Student: What is the target, and where does the antibody meet it?

Tutor: The target is a CSD domain-containing protein, CSD standing for cold-shock domain. The site spans strands with exposed aromatic rings and neighbouring loops rich in charged side chains.

Student: Here is the target sequence: MAPRQVGIVKSFNDEKGFGLITPAGGGADLFVHFRNIQASGFKSLKEGQQVTFVAVQGQKGMQANEVITEE

And here is the starting antibody Fv: VH: EVKLEESGGGLVQPGGSMKLSCAASGFTFSDYYMNWVRQSPEKGLEWVAEIETKTNSYAIYYAESVKERFTILRDDSKSSVYLQMNSLRAEDTGIYYCSRLPEPSDPDTQYGLDVWGAGTTVTVSS VL: DIQMTQSPTSLSASVGETVTITCRTSENIGESLTWYQQKQGKSPQVLVYNADDLADGVPSRFSGSGSGTQYSLKINSLQPEDFGTYYCQHLYSDPPTFGGGTKLEIK

The predicted pose of the binder on its target:
């Protein structure tokens, strides 16, 4: 069971559908793909947006899954 | 060589059941989402189901037309994906393909159904 | 569900001609659109990922473009092996629906 973490969106490319999340607790930035964003409508993130996520080990580094935007 | 091979198709009566198998080789099966796609002259290509990887908790999605009648399963130890089809209808007739979708892991991931099997034919007829 | 509308449904062309096939989507899908080619009696094969990223081994006469809700596949200088059926698919959300296909036939 991987814990949920808090992070800040460092960048997100709306056209390509990927970006980076900086974890609040420190450590390397995590890759996020739009498939792993939990949202109704267009799956997008904005730089500076606070999110929660589950960190997982992907093929080429740490990834953020189950990404939820905070209001 | 990257390869997918479907089997288990054939003739079945309406209301019957059938299980399709897809054996994978030549790649790290556990890194790929697995999909079933079917094809008929009337509808062309129609997505049926997807089962994701362990990284995504083996999440499963179905087309509405097959939901609650079909079950997708994977066995990473056997590099195989299955489709259990129940309560079959004439409109389920078609060629059934398995296909892989790379789990997106970086900006360079080519995200698409990049390898398909040759297909197995399912005919639902009296 | 995101509706995928391909046009034309069928197209006749001669070897050496240039053709364009379009795919319109009912919602913005970013660039998460894939083009496939299916030759008679064969399974589909990927041509273009992510709207414009040509798959390995696909001739450079194929190109994809588009954004938002409208996408195109262009085939320059048609060759005999290019005749077949072309499909678009979005991979943006569940369900990842296909277009209805475009049958490209020799004139």
């Amino acid at each position: 069971m991987a814990p949920r973490q808090v992070g800040i969106v460092k960048s997100f490319n709306d056209e390509k559908g990927f970006g980076l999340i900086t974890p609040a607790g420190g450590g390397a930035d995590l890759f996020v793909h739009f498939r792993n964003i939990q949202a109704s409508g267009f799956k997008s993130l904005k730089e500076g947006q606070q999110v929660t996520f589950v960190a997982v080990q992907g093929q080429k580094g740490m990834q953020a899954n189950e990404v939820i935007t905070e209001e | 060589e990257v390869k997918l091979e479907e089997s288990g198709g054939g003739l079945v009566q309406p209301g019957g059941s059938m299980k399709l198998s897809c054996a994978a080789s030549g790649f790290t099966f556990s890194d790929y989402y697995m999909n079933w796609v079917r094809q008929s002259p009337e509808k062309g290509l129609e997505w049926v189901a997807e089962i994701e990887t362990k990284t995504n908790s083996y999440a499963i999605y179905y087309a509405e037309s097959v939901k609650e009648r079909f079950t997708i399963l994977r066995d990473d130890s056997k590099s195989s994906v299955y489709l259990q089809m129940n309560s079959l209808r004439a409109e389920d007739t078609g060629i059934y393909y398995c296909s892989r979708l790379p789990e997106p892991s970086d900006p360079d991931t080519q995200y698409g159904l990049d390898v398909w099997g040759a297909g197995t034919t399912v005919t639902v007829s009296s | 569900d995101i509706q995928m509308t391909q046009s034309p449904t069928s197209l006749s062309a001669s070897v050496g001609e240039t053709v364009t096939i379009t795919c319109r989507t009912s919602e913005n899908i970013g660039e998460s659109l894939t083009w496939y080619q299916q030759k008679q009696g064969k399974s589909p094969q990927v041509l273009v990922y992510n709207a414009d990223d040509l798959a390995d081994g696909v001739p450079s006469r194929f190109s994809g473009s588009g954004s938002g809700t409208q996408y195109s596949l262009k085939i320059n200088s048609l060759q005999p092996e290019d005749f077949g059926t072309y499909y678009c698919q979005h991979l943006y959300s569940d369900p990842p629906t296909f277009g209805g296909g475009t049958k490209l036939e020799i004139k």

How is each mutation judged?

Tutor: Every effect described here rests on an interface score from a structure prediction model, so structures and outcomes alike are computed, not measured. Antibody residues are marked VH or VL and numbered sequentially along each chain, rather than by an antibody numbering scheme.

Student: The first step is VL Asp53→Glu, in CDR-L2. What happens?

Tutor: It scores level with the starting design and is not kept. Glutamate carries the same charge on a slightly longer arm, but neither residue makes a consistent contact with the target here.

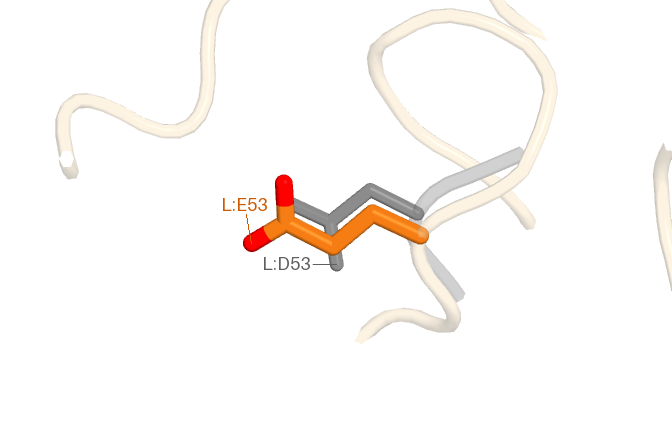
VL Asp53→Glu, with the old side chain in gray and the new in orange; target residues are blue in close-ups, but none is near enough to appear here. These views use one predicted model apiece and draw its polar contacts as dashes; a bond that most other predictions lack is treated as absent in the text.

Student: What about VH Asp31→His in CDR-H1, together with VH Tyr111→Phe in CDR-H3?

Tutor: The pair is superior by the score, and both mutations carry forward. VH His31 rests against target Gln59, as the aspartate does. VH Phe111 keeps a ring against target His33 and Arg35 but, lacking the hydroxyl, gives up the hydrogen bond to Arg35. That bond seems dispensable, though the contacts do not explain the gain or assign it to either mutation.

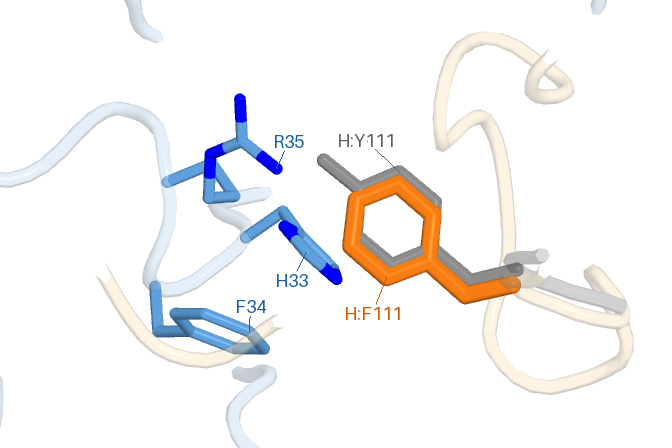
VH Tyr111→Phe beside target His33, Phe34 and Arg35.

Student: How does VL Tyr92→Trp, in CDR-L3, fare?

Tutor: It scores above the best design so far and takes its place. Both rings lie against target Phe34, Phe42 and Lys43. The tyrosine hydrogen-bonds to the backbone of Lys43, whereas the tryptophan bonds to that residue through its own backbone. The broader indole plausibly covers this aromatic patch more fully.

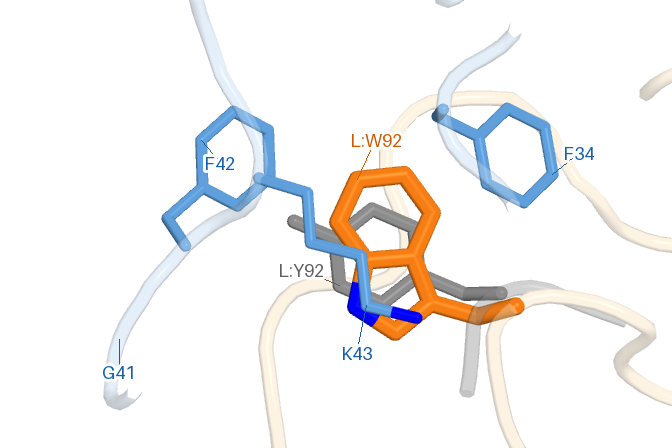
VL Tyr92→Trp with target Phe34, Phe42 and Lys43.

Student: In the same loop, what comes of VL Leu91→Tyr with VL Trp92→Phe?

Tutor: That variant scores far below the best design so far and is dropped. Beforehand, the backbone of VL Leu91 hydrogen-bonds to target Arg35, and VL Trp92 covers the aromatic patch. Afterwards, the antibody cannot be placed reliably, so there are no new contacts to read. Crowding at 91 or reduced coverage at 92 could be responsible.

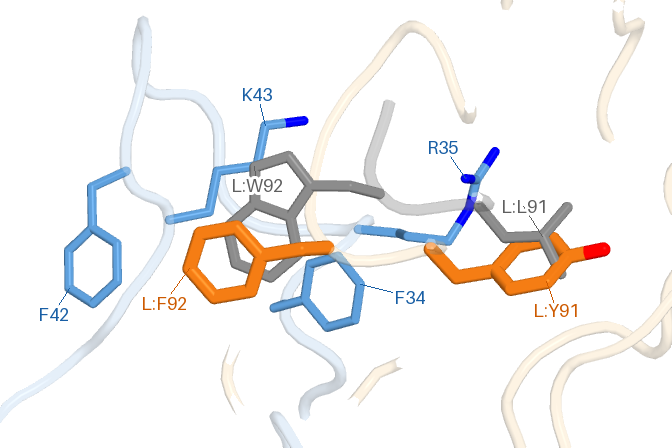
VL Leu91→Tyr and VL Trp92→Phe with target Phe34, Arg35, Phe42 and Lys43.

Student: And VH Phe111→Asp?

Tutor: By the score it is far inferior, so phenylalanine stays. In the best design so far, that ring sits against target His33, Phe34 and Arg35; with aspartate, no trustworthy arrangement emerges. An acid near an arginine may look attractive, but a short, charged side chain probably cannot replace the ring's broad packing surface, and it is costly to bury.

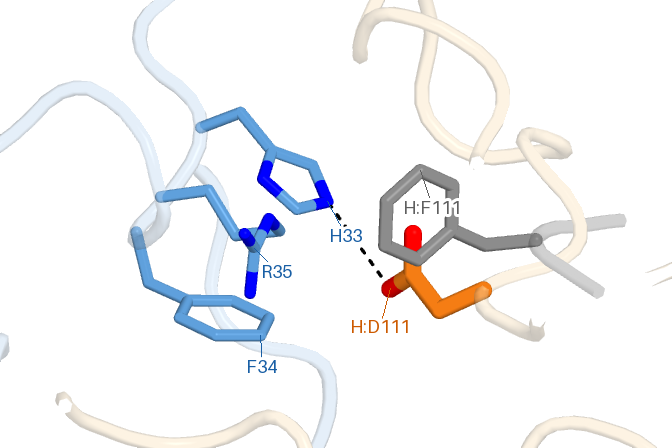
VH Phe111→Asp near target His33, Phe34 and Arg35.

Student: The next step pairs VH Pro107→Val in CDR-H3 with VL Asn28→Phe in CDR-L1. What is the result?

Tutor: It falls far below the best design so far, and neither mutation is kept. VH Pro107 normally meets target Phe18 and Phe31, while VL Asn28 leans on target Phe42. The variant's position on the target is uncertain. Losing proline may loosen the loop, or the added ring may not fit, but this step cannot separate the two.

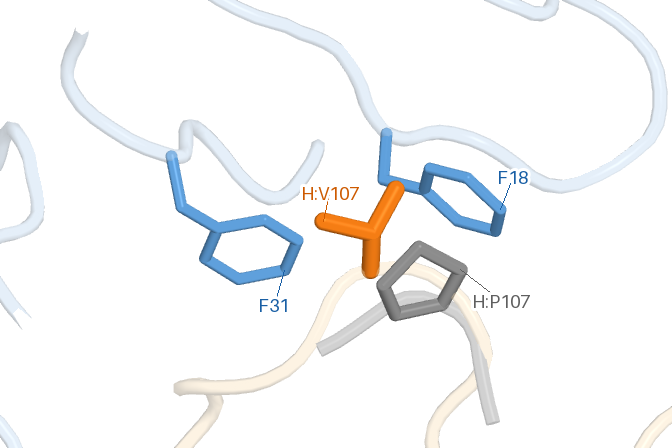
VH Pro107→Val with target Phe18 and Phe31.

Student: What does VH Asn56→Gln do, in CDR-H2?

Tutor: In this design it is far inferior by the score, and it is set aside. Either amide hydrogen-bonds to target Asn36, but contacts disappear elsewhere: the backbone hydrogen bonds from VH His31 to target Gln59 and from VL Trp92 to target Lys43, and the packing of VH Thr55 against target Val56. Accommodating the longer side chain may shift the whole antibody a little.

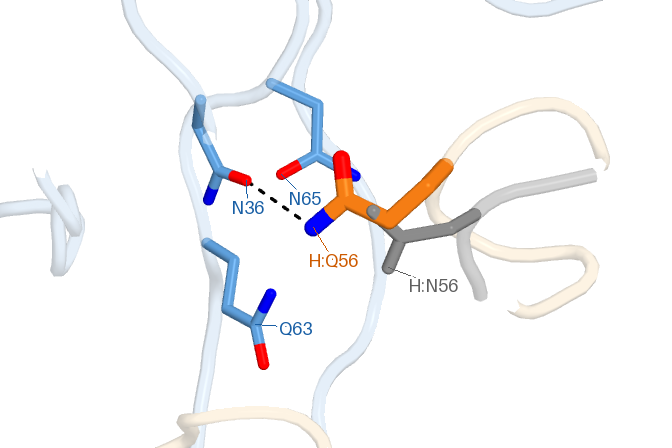
VH Asn56→Gln with target Asn36, Gln63 and Asn65.

Student: What about VL Trp92→Phe on its own?

Tutor: It scores far below the best design so far, so tryptophan remains. Phenylalanine still touches target Phe34, Phe42 and Lys43, but the backbone hydrogen bond to Lys43 is gone. Tyrosine and tryptophan each offer a larger surface and some hydrogen bond to that residue, which suggests a plain ring is not enough. This mutation could also account for the earlier drop alongside VL Leu91→Tyr, whose own effect stays unknown.

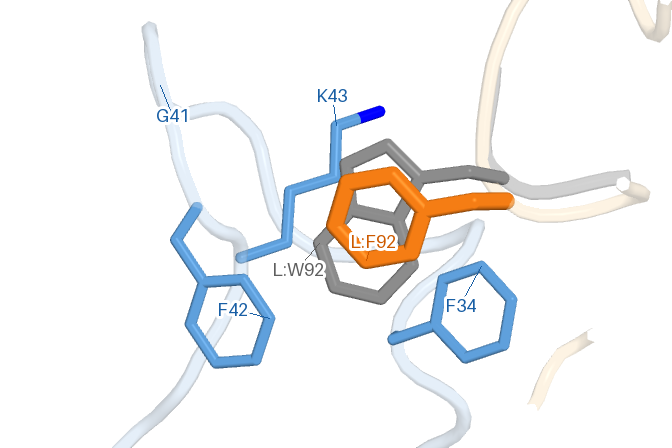
VL Trp92→Phe beside target Phe34, Phe42 and Lys43.

Student: Now VL Glu31→Arg in CDR-L1 comes with VL Asp53→Glu. How do they do?

Tutor: Together they are superior by the score, and both are adopted. The old VL Glu31 lies against target Glu15 and Lys16, with a backbone-to-backbone hydrogen bond to the former and a salt bridge to the latter, but it brings its negative charge close to that of Glu15. Arginine keeps only the packing against Glu15. VL Glu53 now grazes target Lys16, where the aspartate has no lasting contact. Elsewhere, VL Asn50 gains a hydrogen bond to the backbone of target Glu15, and VH Pro107 loses touch with target Phe31. Relief of the charge repulsion may outweigh the lost contacts.

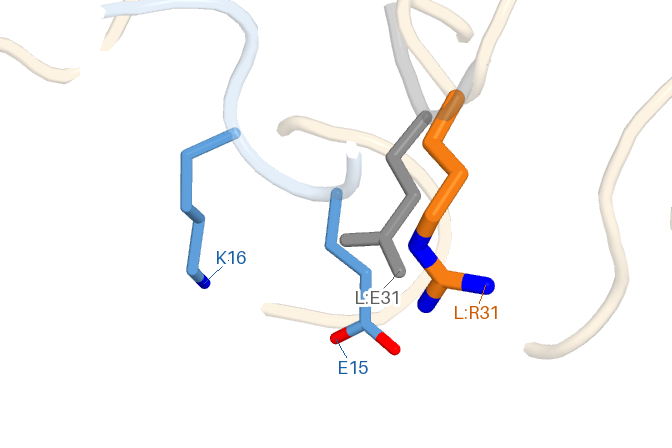
VL Glu31→Arg with target Glu15 and Lys16.

Student: What follows from VH Glu50→Leu, in CDR-H2?

Tutor: The score is essentially unchanged, and glutamate is retained. Its salt bridge to target Arg35 vanishes, leucine finds no stable contact, and VL Leu91 loses its backbone hydrogen bond to Arg35 too. Perhaps the loss is tolerated because VH Glu52 also pairs with that arginine.

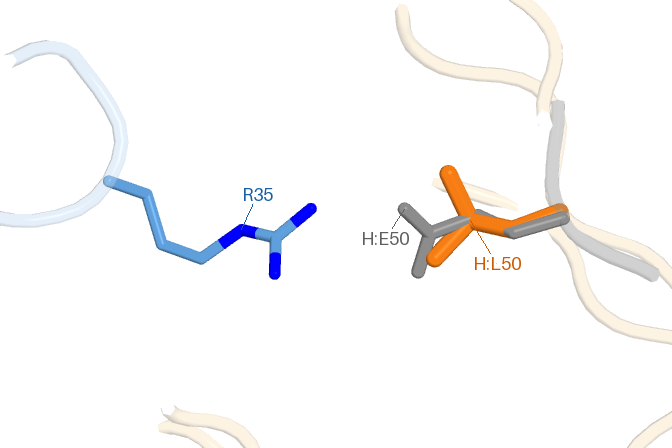
VH Glu50→Leu next to target Arg35.

Student: And VH Phe111→Tyr, which restores the starting residue?

Tutor: It comes out about even with the best design so far, which keeps phenylalanine. Tyrosine lies against target His33 and Arg35 and regains its hydrogen bond to Arg35, but the contact with target Phe34 and the bond from VL Leu91 to Arg35 drop out. Either ring seems to serve. That hints that VH His31 matters in the earlier paired gain, though the surrounding design now differs.

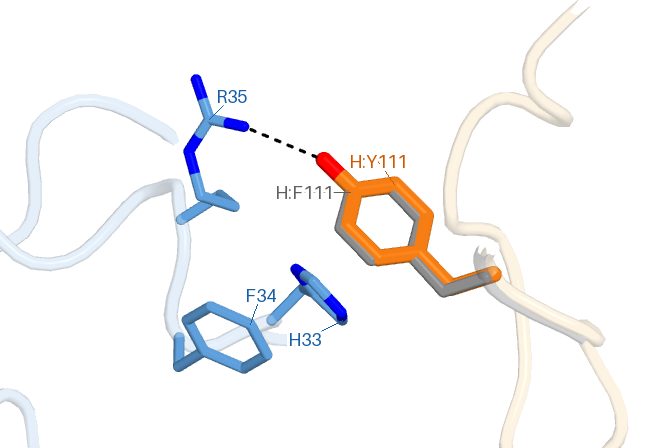
VH Phe111→Tyr with target His33, Phe34 and Arg35.

Student: How about VH Leu101→Phe in CDR-H3, plus VL Asn28→Met?

Tutor: The score puts this pair far below the best design so far, and it is discarded. VH Leu101 only brushes target Arg35, and VL Asn28 sits against target Phe42. With both enlarged, the prediction settles on no dependable complex. Crowding is possible at either position, but neither can be singled out.

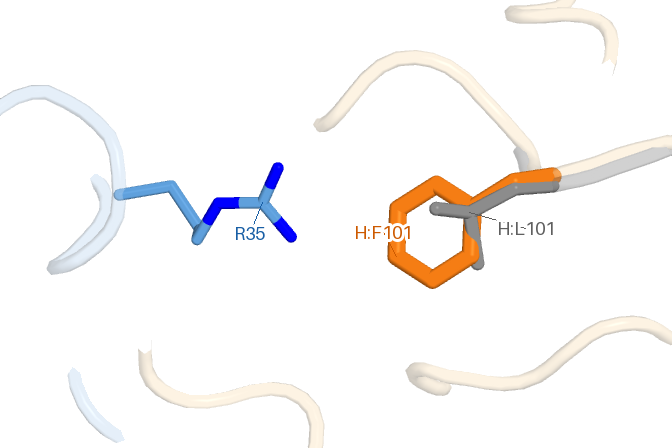
VH Leu101→Phe near target Arg35, with the variant laid onto the earlier design's pose.

Student: What happens with VH Pro107→Phe?

Tutor: It scores on a par with the best design so far, so proline stays. At this stage proline touches only target Phe18, while phenylalanine reaches Phe18, Gly19, Leu20 and Phe31. There appears to be room for a ring, and proline is not essential. The wider contact brings no gain, possibly because it is offset by a more flexible loop.

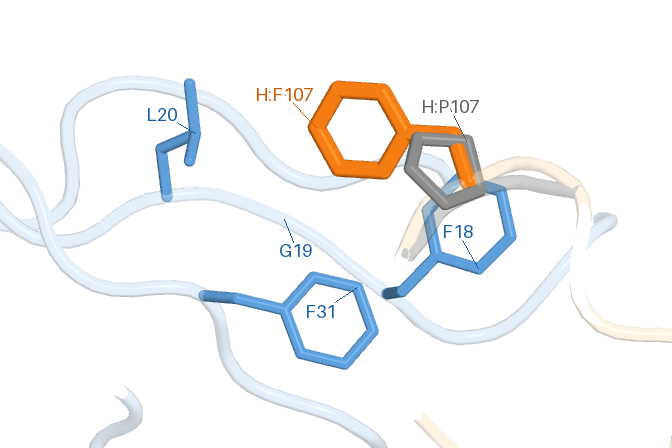
VH Pro107→Phe with target Phe18, Gly19, Leu20 and Phe31.

Student: What does the reversal VL Arg31→Glu give?

Tutor: It is inferior by the score, and arginine is kept. Glutamate recovers its backbone hydrogen bond with target Glu15 and its salt bridge with target Lys16. VL Asp52 also pairs with Lys16, and VH Pro107 regains target Phe31. However, the like charges are close again, and VL Asn50 loses its bond to the Glu15 backbone. Since VL Glu53 stays in place, this step isolates a benefit of arginine, probably from its better charge match with Glu15.

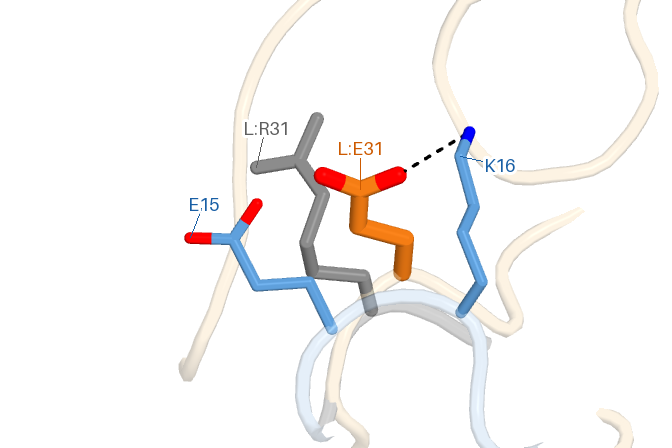
VL Arg31→Glu beside target Glu15 and Lys16.

Student: VH Asn56→Gln comes up again, on the current design. How does it fare?

Tutor: It scores above the best design so far and is carried forward. Asparagine hydrogen-bonds to target Asn36, while glutamine now reaches target Asn65 as well, without the distant losses seen earlier. The two backgrounds differ only by VL Arg31 and VL Glu53, so these may seat the antibody in a way that suits the longer amide. A mutation's effect can depend on changes in the other chain.

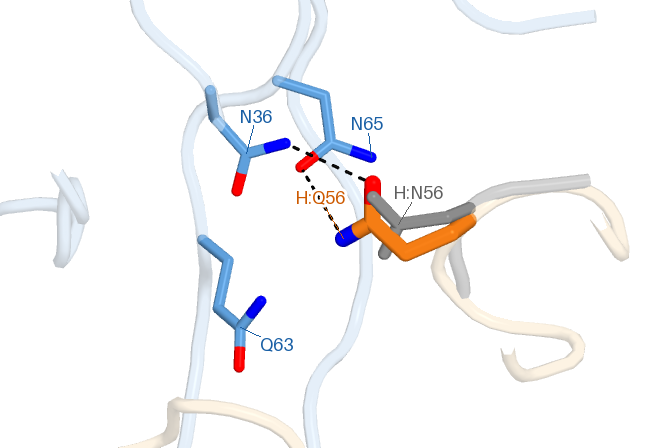
VH Asn56→Gln among target Asn36, Gln63 and Asn65.

Student: And VH Pro104→His in CDR-H3, with VL Asn28→Thr?

Tutor: That combination is far inferior by the score and is not adopted. VH Pro104 rests on target His33 and VL Asn28 on target Phe42, but the variant has no credible placement to compare. Every pair that alters VL Asn28 drops steeply, which makes that position suspect, yet each also alters CDR-H3, so the cause is unresolved.

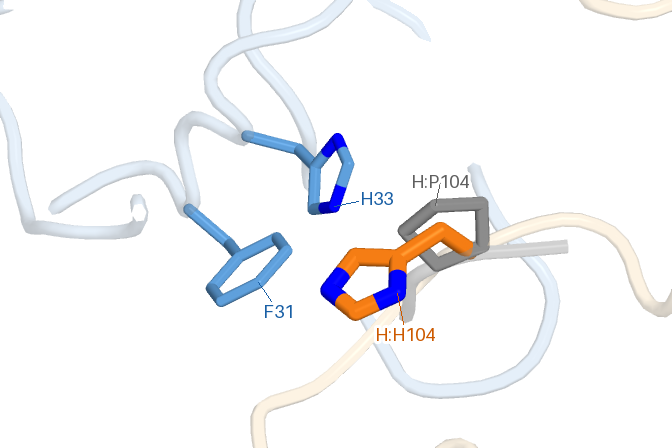
VH Pro104→His with target Phe31 and His33.

Student: Which design is best overall?

Tutor: It carries VH Asp31→His, Asn56→Gln and Tyr111→Phe, with VL Glu31→Arg, Asp53→Glu and Tyr92→Trp. It scores far above the start and its interface is predicted with confidence, though whether it really binds is unknown.

Its sequence is: VH: EVKLEESGGGLVQPGGSMKLSCAASGFTFSHYYMNWVRQSPEKGLEWVAEIETKTQSYAIYYAESVKERFTILRDDSKSSVYLQMNSLRAEDTGIYYCSRLPEPSDPDTQFGLDVWGAGTTVTVSS VL: DIQMTQSPTSLSASVGETVTITCRTSENIGRSLTWYQQKQGKSPQVLVYNADELADGVPSRFSGSGSGTQYSLKINSLQPEDFGTYYCQHLWSDPPTFGGGTKLEIK

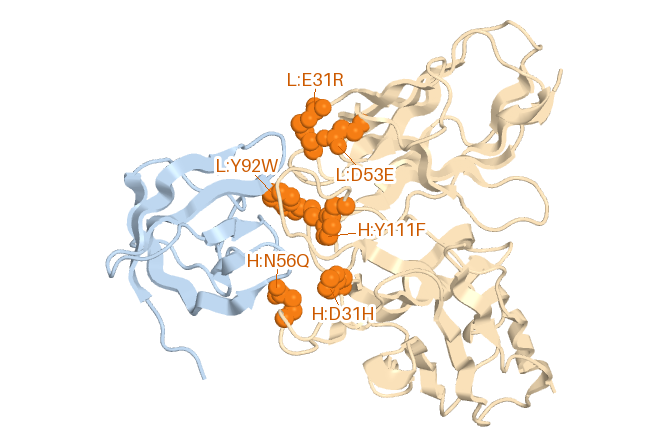
The whole final complex, with the target in pale blue, the antibody in pale orange and the side chains that differ from the start as orange spheres.

Student: So what does this target want from a binder?

Tutor: The predictions favor aromatic anchors: tryptophan at VL 92 against target Phe34, Phe42 and Lys43, and phenylalanine or tyrosine at VH 111 against target His33 and Arg35. Proline and phenylalanine both serve at VH 107, over target Phe18.

Around those anchors, they favor arginine at VL 31 beside target Glu15 and, once VL Arg31 and Glu53 are present, glutamine at VH 56 bridging target Asn36 and Asn65. In the modelled complex, VH His31 meets target Gln59, and acids face the target's basic residues: VH Glu50 and Glu52 at Arg35, VH Asp106 at Lys60 and VL Glu53 at Lys16, although VH Glu50 appears replaceable.

They disfavor aspartate at VH 111, phenylalanine at VL 92 and glutamate at VL 31. VL Asn28, VL Leu91, VH Leu101 and VH Pro104 are safest left alone, though that evidence comes only from paired mutations. Overall, well-fitted rings and compatible charges appear to matter more than simply adding contacts.